Engineer: The target is a bacterial pyridoxamine 5'-phosphate oxidase: MEFKYKEPVNGFNDGLVVLKTYHEDFLERGKQLLQLVANLKEHGMNEDYANQCMEAYCHYAHATHLHHQDEEQSLFPLLLGNSALVDGMIERLMMDHEEIEDAWKLIANQLKQPEIITNFDALENSTINFEKLLREHLTREDEDFSPHAQAILNAKQRAESGEKMAEMRHLHA

The starting design is a 69-residue minibinder: QRPLTPEQKRQRDIKFGIRMAILIAMAGAVRTNPATPAQERLIRSLQELYNAVMALFDEINAELERRRQ

Where do they meet?

Analyst: On a mostly helical patch of the target, where F76, P77, L78, L80, M94 and M95 lie among the acidic E72, E91 and E98. The binder's first helix covers most of it, while its second reaches Q69, E72, Q73 and K105. Nothing here comes from an assay: all structures and binding effects are computed.

Engineer: Taking the starting design as the parent sequence, does F16D weaken binding?

Analyst: Yes, it is predicted to weaken it greatly. The binder's F16 lies against the target's E91, M94 and M95, and with aspartate no reliable pose emerges. A short acid probably cannot cover the methionines and is repelled by the glutamate.

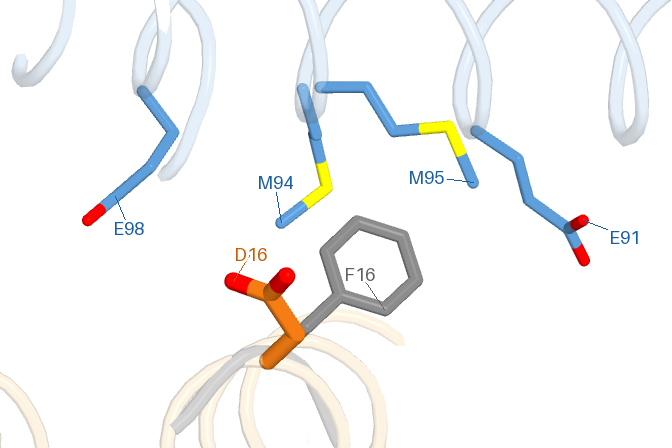
F16D overlaid on the parent's pose near target E91, M94, M95 and E98, with the old side chain gray, the new one orange and target residues blue. In every panel, a dashed line is a polar contact in that particular model; the text follows the consensus of the predictions, so the two can differ.

Engineer: Is binding lost with V30S?

Analyst: No, it's preserved in the prediction. Valine in the first helix rests on the target's L78, which serine only grazes, and the binder's N51 loses its hydrogen bond to Q69. Neither contact seems essential, and V30 stays.

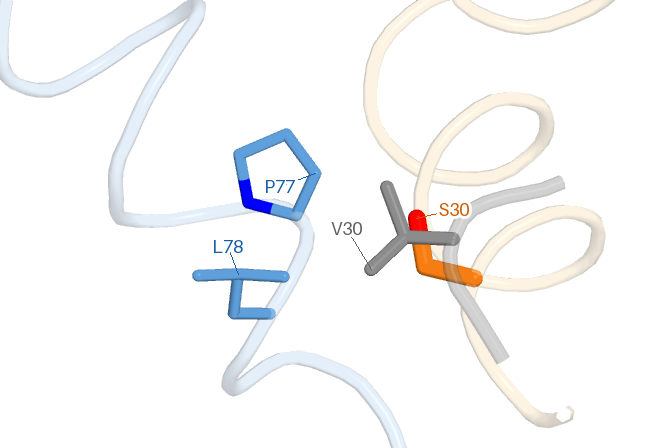
V30S beside target P77 and L78.

Engineer: How does the M20W mutant fare against the parent sequence?

Analyst: About equally, as modelled. Tryptophan keeps methionine's contacts with the target's E91 and M94 and adds I90. There is apparently room for the ring but little to gain, so M20 stays.

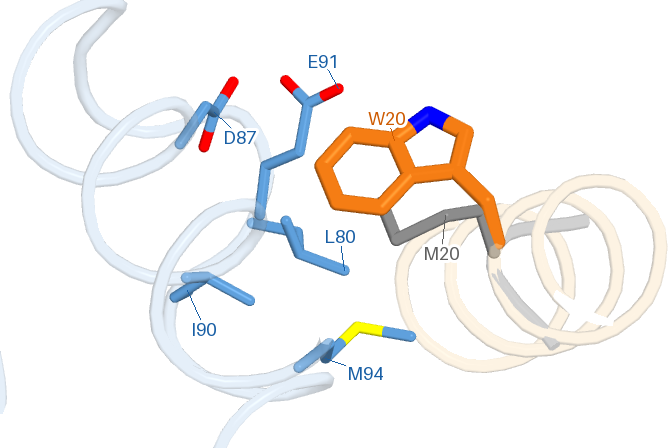
M20W with target I90, E91 and M94.

Engineer: How does L23Y stack up on binding?

Analyst: Far behind the parent sequence in the prediction, with no trustworthy pose. L23, midway along the first helix, nestles against the target's E72, F76 and M94. That space may be too tight for a rigid ring with a polar tip.

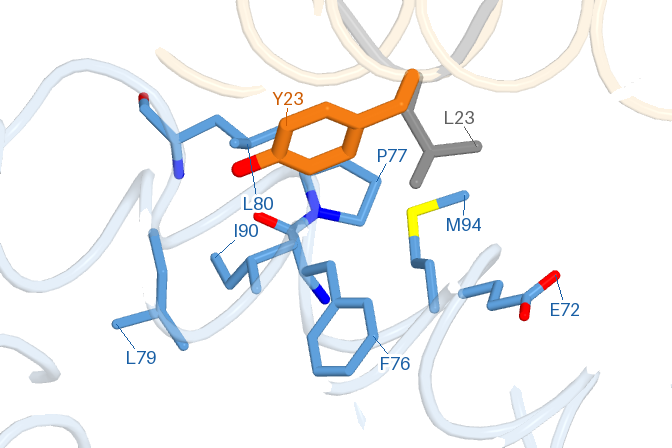
L23Y overlaid on the parent's pose among target E72, F76, P77 and M94.

Engineer: If M26Y were the only difference, would binding remain the same?

Analyst: No, it is expected to decrease. Methionine spans the target's Q73 and P77, whereas tyrosine keeps only P77. The binder's V30 also loses L78, and N51 its bond to Q69, suggesting that the ring disturbs how the helices sit.

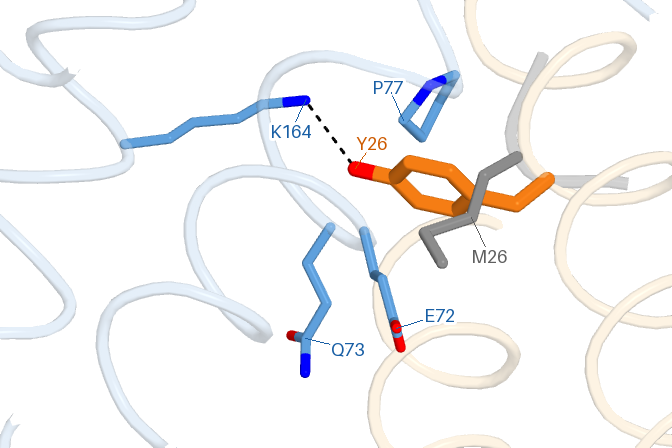
M26Y near target E72, Q73 and P77.

Engineer: Is the I24T mutant a tighter or a looser binder?

Analyst: Neither; predicted affinity roughly matches the parent sequence. Both side chains merely brush the target's L80 at the rim of the site, so there is little packing to lose. The change is not kept.

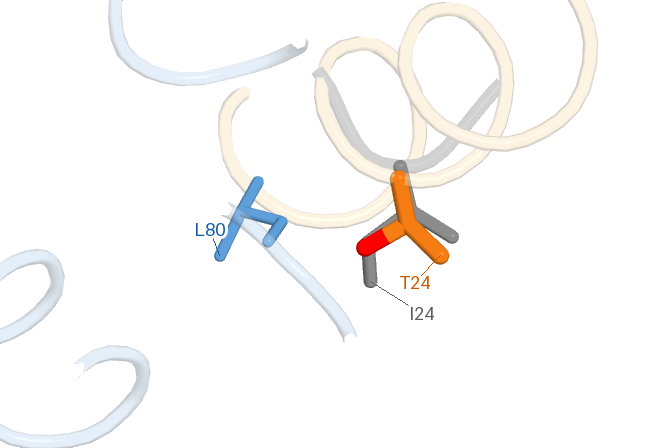
I24T beside target L80.

Engineer: Does I24K weaken binding?

Analyst: No, it is predicted to strengthen it, and this mutant becomes the parent sequence. Lysine hardly meets L80 either, so the contacts don't explain the gain. Since threonine made no difference, a positive charge near an acidic target is a plausible reason.

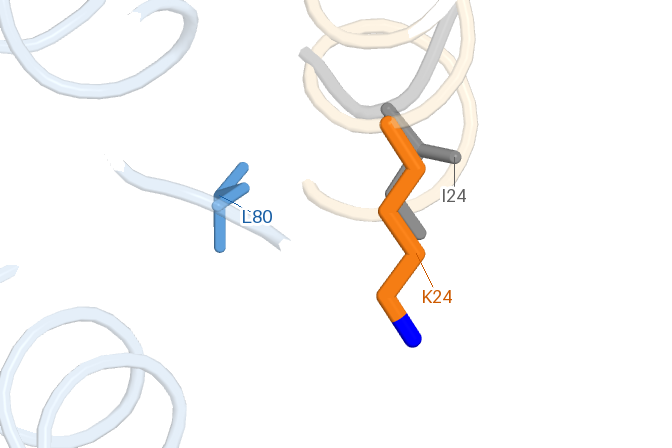
I24K beside target L80.

Engineer: Is binding lost with F16Y?

Analyst: Yes, computed binding declines. Tyrosine keeps the target's M94 and M95 but loses E91. Along the same binder helix, R19 loses its hydrogen bond to the M94 backbone, M20 leaves E91 and L23 leaves F76. The hydroxyl may nudge the helix out of place in this parent.

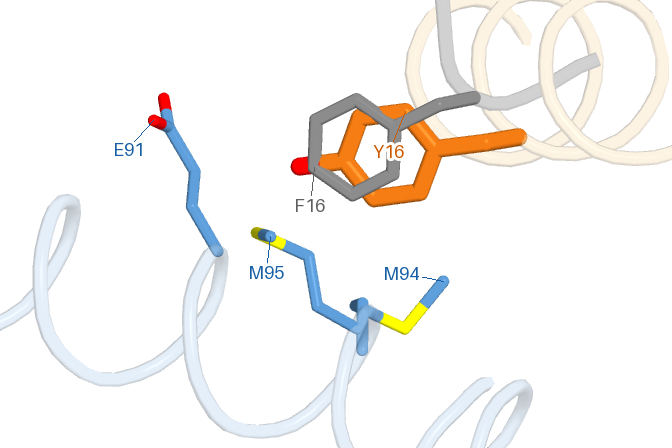
F16Y with target E91, M94 and M95.

Engineer: How does Y50R fare?

Analyst: Better, by prediction, so it joins K24 in the parent sequence. Tyrosine on the second helix hydrogen-bonds to the target's E72 and touches Q73; arginine lies against both and forms a salt bridge with E72. The binder's F16 and R19 gain packing on E98, though K15 loses its bridge there and nears the like-charged K105, and R19 loses its backbone bond to M94. On balance, a positive charge seems to suit this acidic stretch.

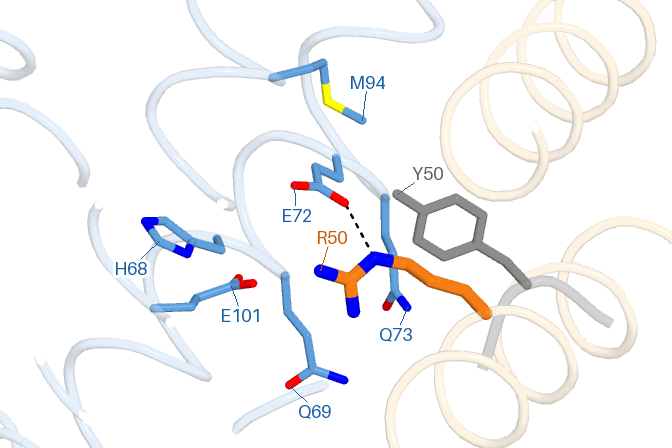
Y50R near target E72, Q73 and E101.

Engineer: Where does M26E stand against the parent sequence?

Analyst: Behind it on predicted binding. Glutamate retains the target's P77 but not Q73, and brings negative charge near E72. The binder's R50 stops packing against E72 and N51 loses Q69; a new hydrogen bond from Q1 to the target's S126 apparently doesn't compensate.

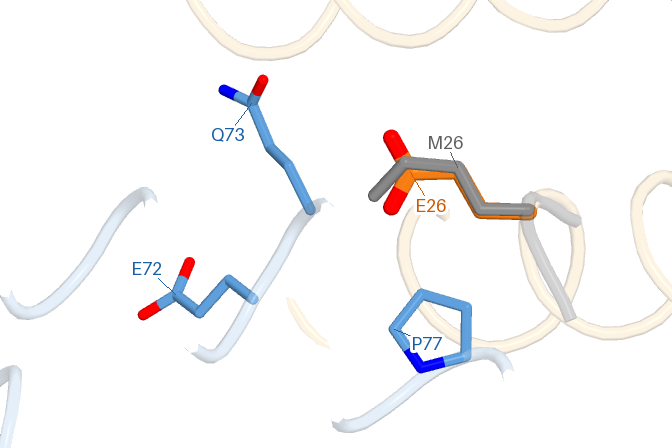
M26E near target E72, Q73 and P77.

Engineer: With D58S alone, would binding stay the same?

Analyst: Yes, it is expected to stay about the same. Serine gives up the second helix's salt bridge to the target's K105, and the N51 bond to Q69 goes too. The bridge seems to contribute little, but D58 stays.

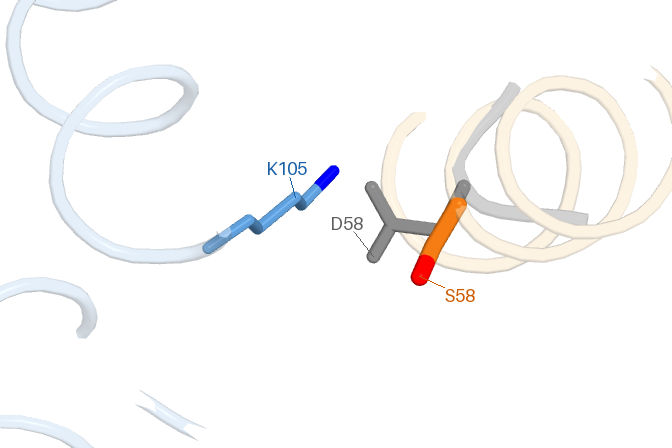
D58S beside target K105.

Engineer: Is M26R tighter or looser than the parent sequence?

Analyst: Tighter, as modelled, and it is carried forward. Like methionine, arginine reaches both Q73 and P77 on the target, and it adds positive charge. Further along the binder, R12 gains M95 and a salt bridge to E99, and K15 pairs with D102. Meanwhile R50 loses E72 and Q47 loses its packing on Q73, so the benefit may come from a broader resettling.

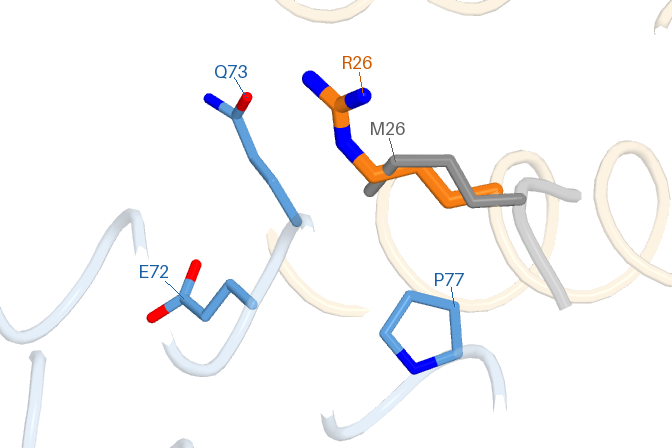
M26R near target E72, Q73 and P77.

Engineer: Does Q47W weaken binding?

Analyst: No, predicted binding looks unaffected. Glutamine on the second helix only skims the target's Q73; tryptophan rests on Q69, and the binder's R50 gains a bridge to E101. These additions bring no clear benefit, so Q47 stays.

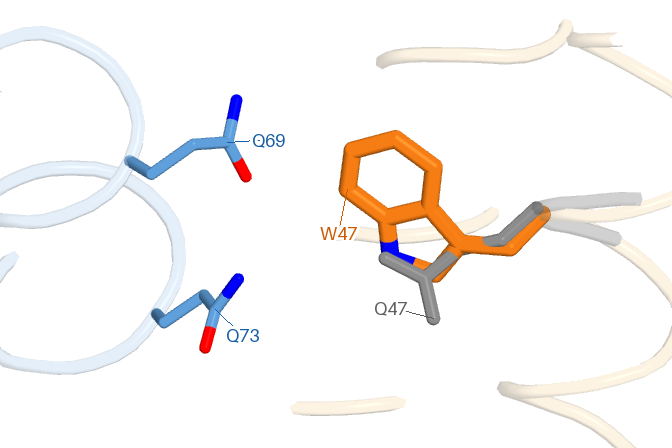
Q47W with target Q69 and Q73.

Engineer: Is binding lost with R26Q?

Analyst: Yes, it declines in the prediction. Glutamine holds the target's P77 but drops Q73, and the binder's R12 and K15 lose the contacts they gained with R26. New packing by M20, K24 and Q47 doesn't make up for it. Tyrosine, glutamate and glutamine all miss Q73 and all fall behind, which suggests that reaching it matters.

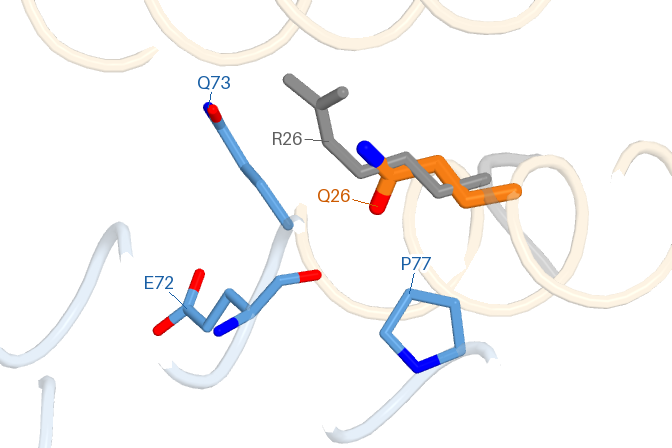
R26Q near target E72, Q73 and P77.

Engineer: How does A27S fare?

Analyst: About equally in computed binding. Serine keeps alanine's close fit against the target's P77 and L80 and hydrogen-bonds to the P77 backbone. That bond may only repay the cost of stripping water from the hydroxyl. A27 stays.

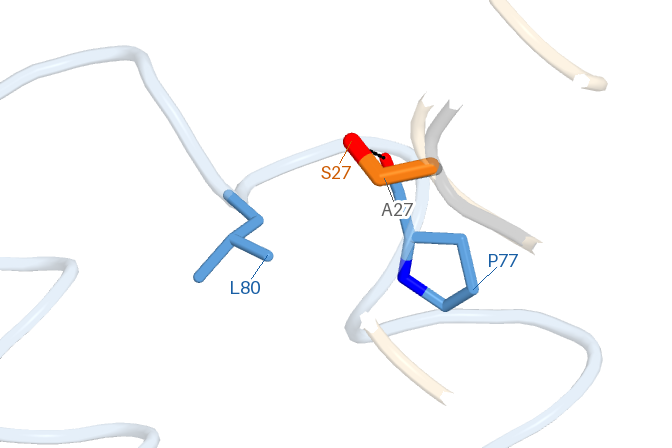
A27S with target P77 and L80.

Engineer: How does F16Y stack up against the current parent sequence?

Analyst: Roughly level in the prediction, so F16 stays. Tyrosine keeps the target's M94 and M95 and trades packing on E91 and E98 for a hydrogen bond to the E91 backbone, while the binder's M20 regains E91. The same change hurt before R50 and R26 arrived, so its effect appears to depend on the surrounding pose.

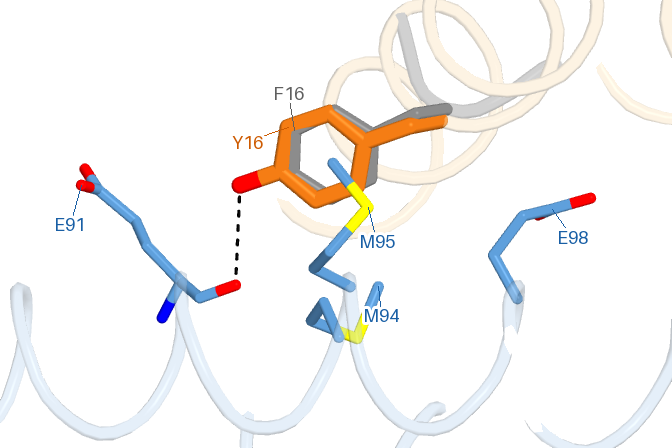
F16Y with target E91, M94, M95 and E98.

Engineer: Which design comes out best overall?

Analyst: The one carrying I24K, M26R and Y50R, predicted to bind far better than the start, with a confidently modelled interface: QRPLTPEQKRQRDIKFGIRMAILKARAGAVRTNPATPAQERLIRSLQELRNAVMALFDEINAELERRRQ

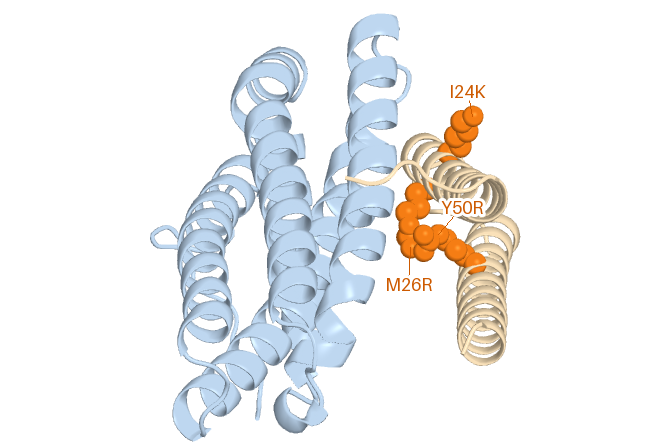
The final complex, with the target pale blue, the binder pale orange and the changed side chains as orange spheres.

Engineer: What does this target want from a binder?

Analyst: The predictions favor a hydrophobic core flanked by positive charge. The binder's first helix carries the core, with an aromatic ring at 16, most dependably phenylalanine, over the target's M94 and M95, and leucine at 23 against F76 and M94. Position 26 needs a long, flexible side chain spanning Q73 and P77, preferably arginine.

Lysine is favored at 24 and arginine at 50, where it ends up paired with the target's E98. The binder's R12, K15 and R19 also form salt bridges with the acidic surface, though their contributions are untested. Positions 20, 27, 30, 47 and 58 tolerate the changes tried, and extra bulk at 20 or 47 earns nothing. The predictions argue against acids at 16 or 26, tyrosine at 23 or 26, and glutamine at 26.